The target was the antibiotic biosynthesis monooxygenase from Actinomycetospora succinea.

Target sequence: MYVIHIAVSLKPGRADEALRSLTDHIVPMSKQRPGFVKGTWYGDGESQGFALLTYSSRELAEQAAADISSTGPGADDPIALESVDVYAVQAEA

Starting nanobody binder, numbered sequentially along the chain: QVQLQESGGGLVQAGGSLRLSCAASGSISSFYQVGWYRQAPGKEREFVAAIKSNGSIEYADSVKGRFTISRDNAKNTVYLQMNSLKPEDTAVYYCAVVTFWSPRPSYWGQGTQVTVSS

Predicted starting complex, target first:
Amino acid sequence: MYVIHIAVSLKPGRADEALRSLTDHIVPMSKQRPGFVKGTWYGDGESQGFALLTYSSRELAEQAAADISSTGPGADDPIALESVDVYAVQAEA
Amino acid sequence: QVQLQESGGGLVQAGGSLRLSCAASGSISSFYQVGWYRQAPGKEREFVAAIKSNGSIEYADSVKGRFTISRDNAKNTVYLQMNSLKPEDTAVYYCAVVTFWSPRPSYWGQGTQVTVSS
């Protein structure tokens, strides 16, 4: 299995909007992607957000990461994309 | 980022037809939704039609049965076929993209004018 690690920043004064978008839109949309296994979204609730998204194959993880990178948040969205990286899962507990 | 270019607007008689096109940079199959909105002078921008990544389609009640949204993934283009046009359809029509990041449109085209004369 492979993971995508995503880092975002939350725009000043817009953290509540960003967190609503996370639960109402980003999470449901992520669950619909081919090969999605599970996700953990975490952060400080104020300025930084992260996601660790597990995919069933390298190809599907890399395709998702490419889509995420190419079609990032718009200028008026409450978040900005900082990084997207793909790694192999080496162990889980 | 995503760039959108509308075309196909113009002047048409009531009862006539127009086909609008929205060409996108990047793959439109990776967007959550591509849709059409319109704004008449002095009014708020209103929803017209949308097609989601899973193929489901939604129309505003005022255009159901007259307008048809479709997409061509190979050309990265979304279309709005507008039939049985009425003077009240006169507006600037905007293409907009909803991404997986936000439930509201994040990217907009510059718009194309549609004018329906009686």

All structures and outcomes below came from computation, and none was measured in an experiment.

## Design 1

With binder Pro103 to His in CDR3, the interface was predicted to become weaker than in the starting design. The proline had packed against His25 in a target helix. The variant could not be placed with confidence, so the role of the histidine was unknown. The starting design was kept.

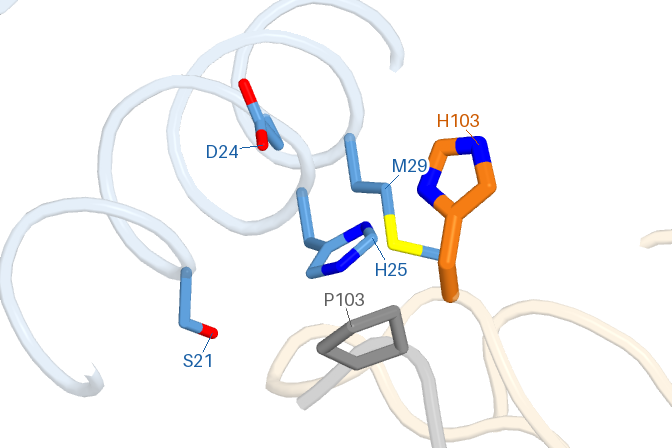
Pro103 to His near target Ser21, Asp24, His25 and Met29, with the old side chain gray, the new one orange and target residues blue. Only one of the repeated predictions is pictured each time, with dashes for its possible hydrogen bonds; only those that persist from model to model count as bonds in the text.

## Design 2

Tyr32 to Val in CDR1, together with Pro103 to Ser, probably lowered affinity, as modelled. Tyr32 had rested on target His25 and Met29, and Pro103 on His25. Smaller side chains may have left this helix poorly covered, but no reliable pose showed this. Neither substitution was kept.

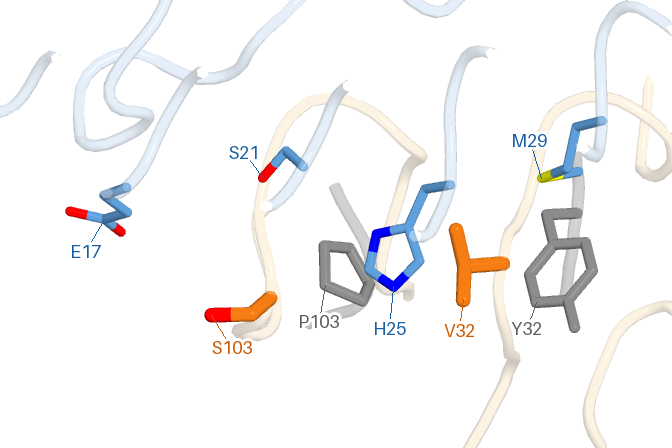
Tyr32 to Val and Pro103 to Ser near target Glu17, Ser21, His25 and Met29.

## Design 3

When Phe31 to Ile in CDR1 was combined with Tyr107 to Leu in CDR3, predicted binding held steady. Ile31 preserved the packing on target Thr71. Leu107 also lay against Thr71, giving up the tyrosine's hydrogen bonds to the backbone of target Gly72 and Pro73. New contacts elsewhere, including those of binder Val2 with target Ser70, may have offset the losses. The starting design was retained.

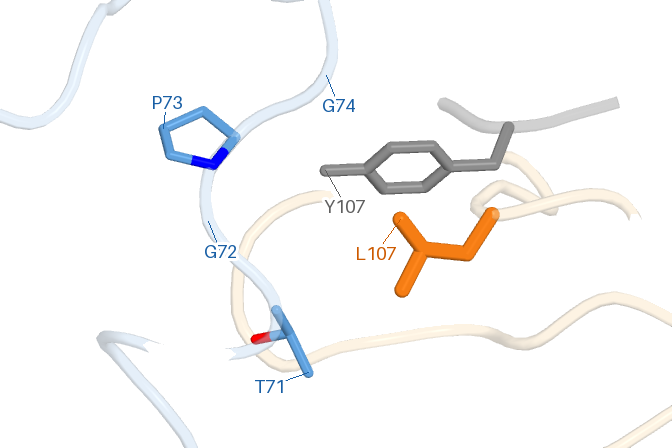
Tyr107 to Leu beside target Thr71, Gly72, Pro73 and Gly74.

## Design 4

The variant carrying Trp101 to Tyr and Ser106 to Tyr, both in CDR3, was predicted to associate far less readily than the starting design and was dropped. Trp101 had packed among target Val8, Ile68, Gly72, Pro73, Ile79 and Leu81 and hydrogen bonded to the Thr71 backbone. Ser106 had bonded to target Asp77. Tyrosine may fill that largely nonpolar site less well than tryptophan, although the pose was uncertain and neither substitution was isolated.

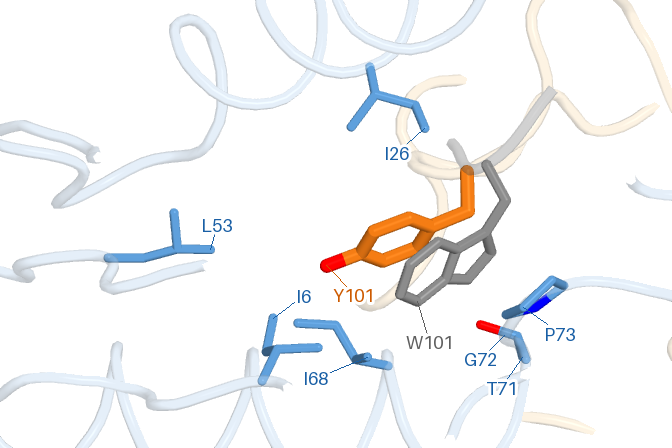
Trp101 to Tyr among target residues including Ile26, Ile68, Thr71 and Pro73.

## Design 5

For Lys52 to Phe with Ile57 to Thr, both in CDR2, the computed verdict was worse, and the pair was rejected. Neither original residue had touched the target consistently, and the variant had no dependable pose, so contacts did not explain the result.

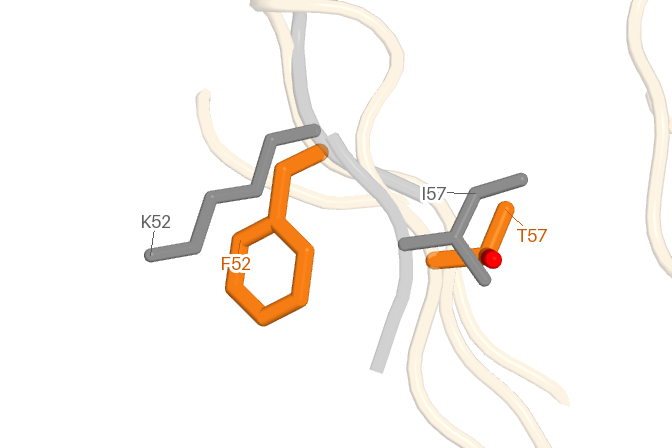
Lys52 to Phe and Ile57 to Thr, with no target residue close enough to be drawn.

## Design 6

With Ser30 to Glu in CDR1 and Ser106 to Thr, predicted affinity stayed level with the starting design, which was kept. Binder Ser30 had packed on target Asp67, whereas the glutamate only grazed target Pro34, and Thr106 lost the hydrogen bond to Asp77. The pose shifted: binder Tyr32 moved from target His25 and Met29 to Thr71, and binder Ser53 bonded to target Gln32. The new contacts apparently compensated for the old.

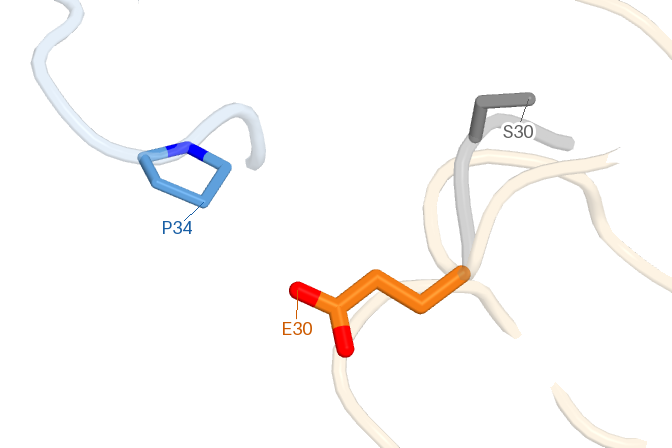
Ser30 to Glu near target Pro34, with the old binder laid onto the new pose.

## Design 7

Under Tyr32 to Lys and Pro103 to Asn, the modelled interface became weaker, and both were discarded. Polar side chains replaced the rings that had packed on target His25 and, for Tyr32, Met29. They may have suited that surface less well, but the variant's placement was too uncertain to tell.

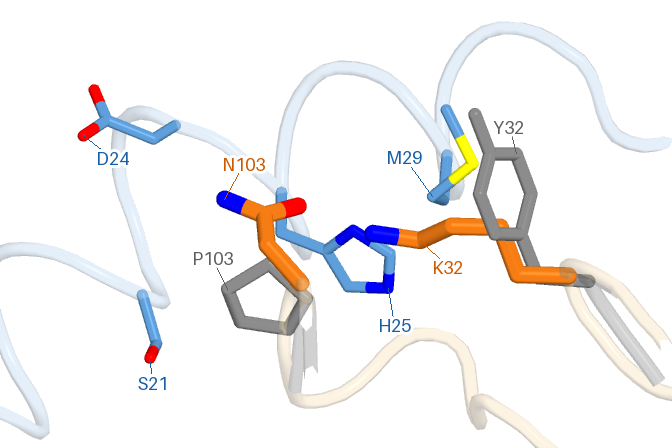
Tyr32 to Lys and Pro103 to Asn near target Ser21, Asp24, His25 and Met29, with the variant laid onto the earlier pose.

## Design 8

The prediction for Val98 to Glu and Pro103 to Phe, both in CDR3, was a probable loss in affinity. Val98 had only brushed target His25, against which Pro103 packed. Without a trustworthy pose, the added charge and the added bulk remained equally possible causes. The starting design stayed in place.

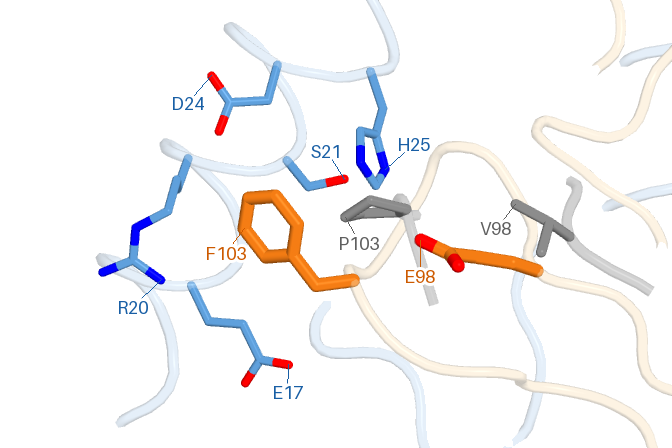
Val98 to Glu and Pro103 to Phe near target Glu17, Arg20, Ser21, Asp24 and His25.

## Design 9

Tyr32 to Phe was tried with Phe100 to Asn in CDR3, and binding dropped in the model. Both original rings had packed on target Met29. Phe32 lacked only a hydroxyl, whereas Asn100 replaced a large nonpolar group with a short amide. The latter seemed the likelier cause, though no pose was secure enough to check. Neither was kept.

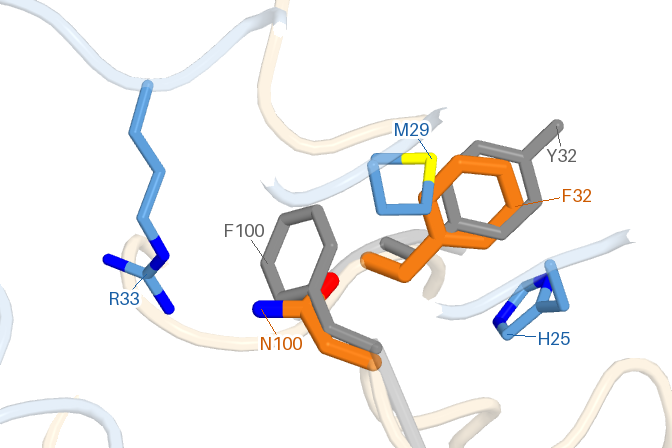
Tyr32 to Phe and Phe100 to Asn near target His25, Met29 and Arg33.

## Design 10

With Tyr32 to Ile and Phe100 to Arg, the binder was predicted to associate far more readily than the starting design. Phe100 had packed only on target Met29. Arg100 lay along Ile26, Met29 and Ile68 and formed a salt bridge with Asp67, so its long chain and charged tip both found suitable partners. Ile32 kept contact with target His25 but lost Met29, and binder Ser102 gained a backbone hydrogen bond to target Ser21. The arginine plausibly drove the gain, though it was not isolated. This became the best design so far.

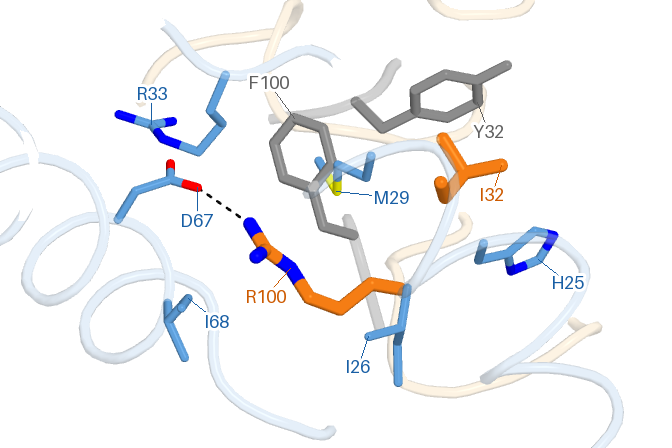
Tyr32 to Ile and Phe100 to Arg beside target His25, Ile26, Met29, Asp67 and Ile68.

## Design 11

Arg100 to Phe with Ser106 to Ala was computed to be far worse than Design 10, which was retained. The phenylalanine still packed on target Ile26 and Ile68 but could not form the Asp67 salt bridge, and Ala106 could not bond to Asp77. Design 6 had lost the Asp77 bond without a net penalty, which pointed tentatively to the arginine as the larger loss.

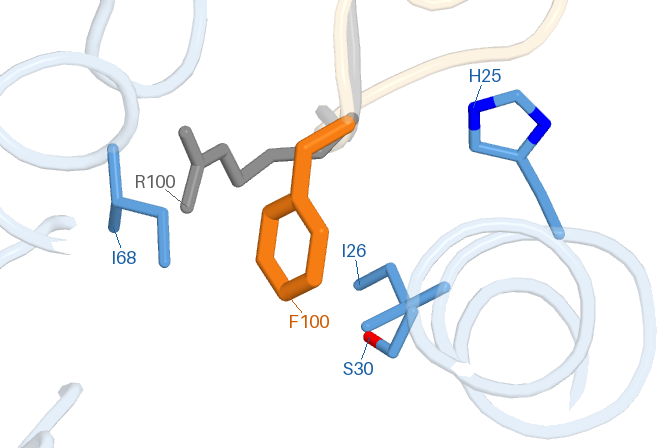
Arg100 to Phe near target His25, Ile26, Ser30 and Ile68, with the old binder laid onto the new pose.

## Design 12

For Ser102 to Gly in CDR3, predicted affinity fell relative to the best design so far. Glycine kept the backbone hydrogen bond to target His25 but lost the one to Ser21 and the packing on Asp77. Neighbouring binder Trp101 also lost contact with target Leu81. The serine may have steadied the loop in this design, and it was kept.

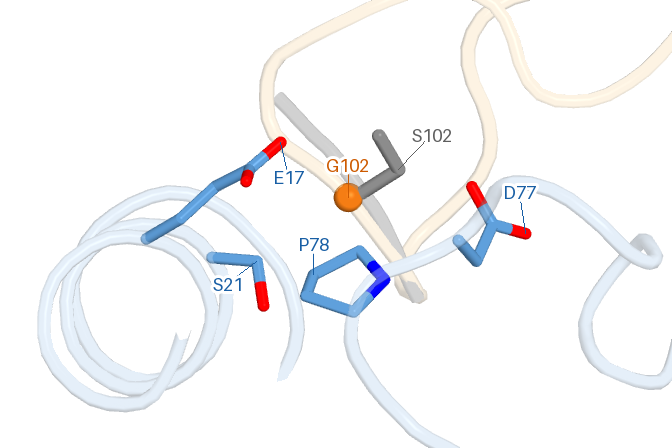
Ser102 to Gly near target Glu17, Ser21, Asp77 and Pro78.

## Design 13

With Tyr107 to Val, the interface was predicted to weaken, and Design 10 was retained. The tyrosine had hydrogen bonded to the backbone of target Gly72 and packed on Gly74, whereas valine made no lasting contact. It was probably too short to reach this loop, which the longer leucine of Design 3 had still touched.

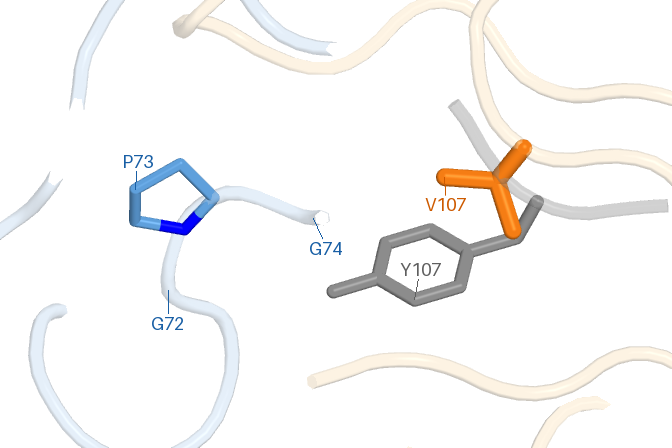
Tyr107 to Val beside target Gly72, Pro73 and Gly74.

## Design 14

Pro103 to Ile probably raised affinity, according to the model. In Design 10 the proline had packed only on target Glu17, while isoleucine extended along the helix over Glu17, Arg20 and Ser21. This wider packing apparently outweighed the loss of backbone hydrogen bonds from binder Thr99 to target His25 and from binder Ser102 to target Ser21. Earlier replacements at 103 had differed in both chemistry and background, so proline itself was evidently not required. This became the best design so far.

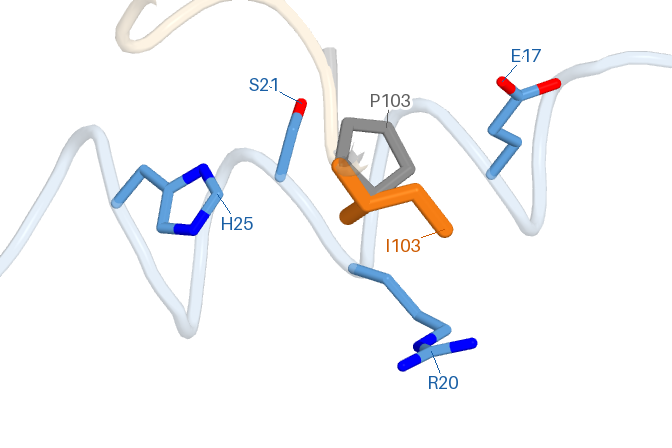
Pro103 to Ile against target Glu17, Arg20, Ser21 and His25.

## Design 15

When Phe31 to Ala was paired with Tyr107 to Asp, modelled binding dropped sharply relative to Design 14. Ala31 no longer reached target Thr71. Asp107 gave up the tyrosine's contacts with target Gly72, Pro73 and Gly74 and placed a negative charge near Asp77. Binder Arg100 also lost its packing on target Ile26 and Ile68. Lost packing and charge repulsion may both have contributed, and the pair was discarded.

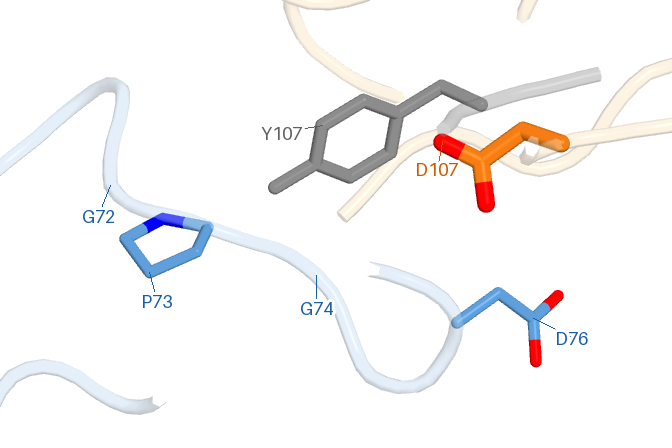
Tyr107 to Asp near target Gly72, Pro73, Gly74 and Asp76.

## Design 16

The variant with Ile32 to Phe and, in CDR2, Ser53 to Phe was predicted to associate more readily than Design 14. Phe32 covered target Met29 as well as His25. Ser53 had made no stable contact, but Phe53 packed on target Pro28, Met29 and Gln32. Binder Thr99 also regained its backbone bond to His25. The rings probably helped by covering the nonpolar surface around Met29, although their shares could not be separated. Both were carried forward.

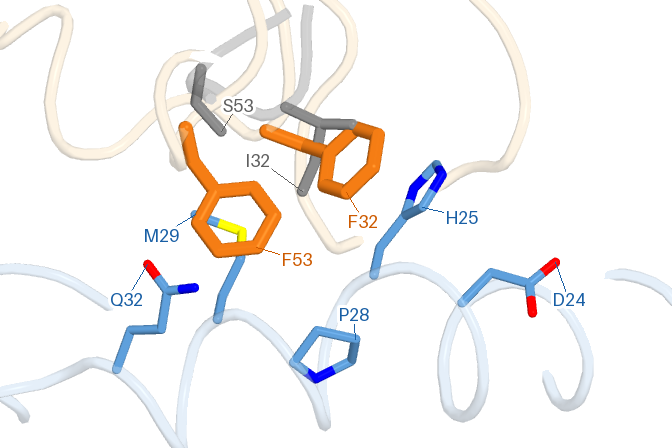
Ile32 to Phe and Ser53 to Phe beside target His25, Pro28, Met29 and Gln32.

## Design 17

For Phe31 to Met with Ser102 to Gly, the computed verdict was better than Design 16, and both were carried forward. Met31 maintained the packing on target Thr71, and Gly102 kept the backbone bond to His25 while losing contact with Asp77. Binder Thr99 now bonded to Asp77, binder Ser30 packed on target Asp67, and Arg100 gained His25. Glycine alone had been unfavourable in Design 12. Here the serine's bond to target Ser21 was already gone, which may have made it cheaper to replace, or the methionine may have supplied the gain.

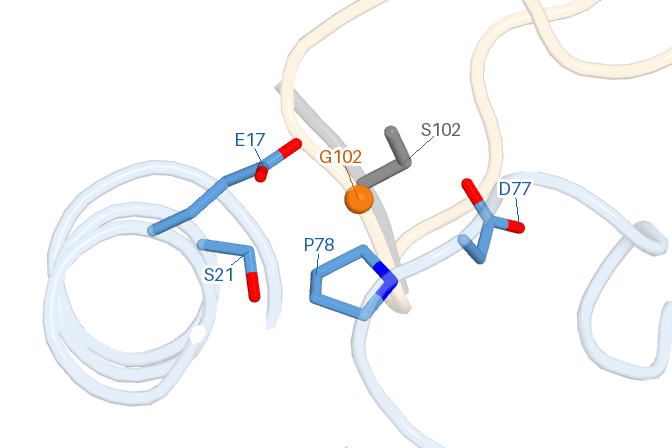
Ser102 to Gly near target Glu17, Ser21, Asp77 and Pro78.

## Design 18

With Ser29 to Arg in CDR1 and Arg100 to Leu, predicted affinity fell far below that of Design 17, and both were rejected. Position 29 made only glancing target contact with either side chain. Leu100 still packed on target Ile26 and Met29 but lost His25, Ile68 and all interaction with Asp67, including the salt bridge. As in Design 11, nonpolar packing seemed unable to replace the arginine's reach and charge.

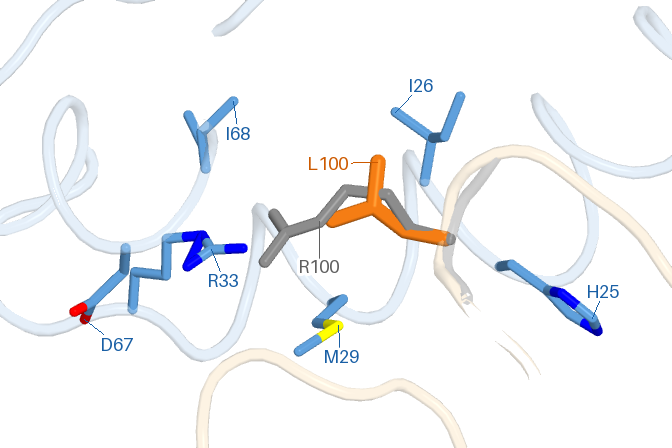
Arg100 to Leu near target His25, Ile26, Met29, Asp67 and Ile68.

## Final design and target preferences

Design 17 was the best overall, with a confidently modelled interface and far stronger predicted binding than the start. It carried Phe31 to Met, Tyr32 to Phe, Ser53 to Phe, Phe100 to Arg, Ser102 to Gly and Pro103 to Ile.

Final sequence: QVQLQESGGGLVQAGGSLRLSCAASGSISSMFQVGWYRQAPGKEREFVAAIKFNGSIEYADSVKGRFTISRDNAKNTVYLQMNSLKPEDTAVYYCAVVTRWGIRPSYWGQGTQVTVSS

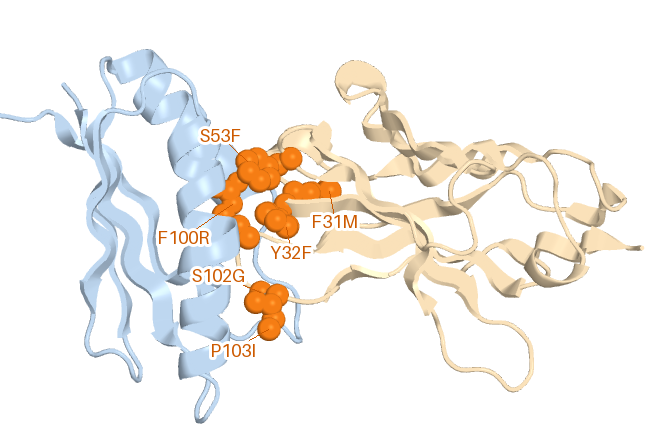
The final complex, with the target pale blue, the binder pale orange and side chains that differ from the start as orange spheres.

The predictions favoured a binder whose CDR3 carried most of the interface. Position 100 suited arginine, long enough to pack across target Ile26, Met29 and Ile68 and pair with Asp67. Position 101 suited tryptophan, lodged among target Ile26, Ile68, Pro73, Ile79 and Leu81. Around this core, the models favoured aromatic rings at binder positions 32 and 53 over target Met29, isoleucine at 103 along the helix from Glu17 to His25, and a sizeable nonpolar side chain at 31 against Thr71. Tyrosine at 107 suited the exposed backbone of target Gly72 and Pro73, while small hydroxyl side chains at 99 and 106 bonded to Asp77. Position 102 bound His25 through its backbone, and the value of glycine there depended on the accompanying residues.

The predictions argued against uncharged replacements for Arg100, tyrosine in place of Trp101, alanine at 31, and a short or acidic side chain at 107. Of these, only the shortening at 107 was tested alone, and the rest were inferred from paired substitutions.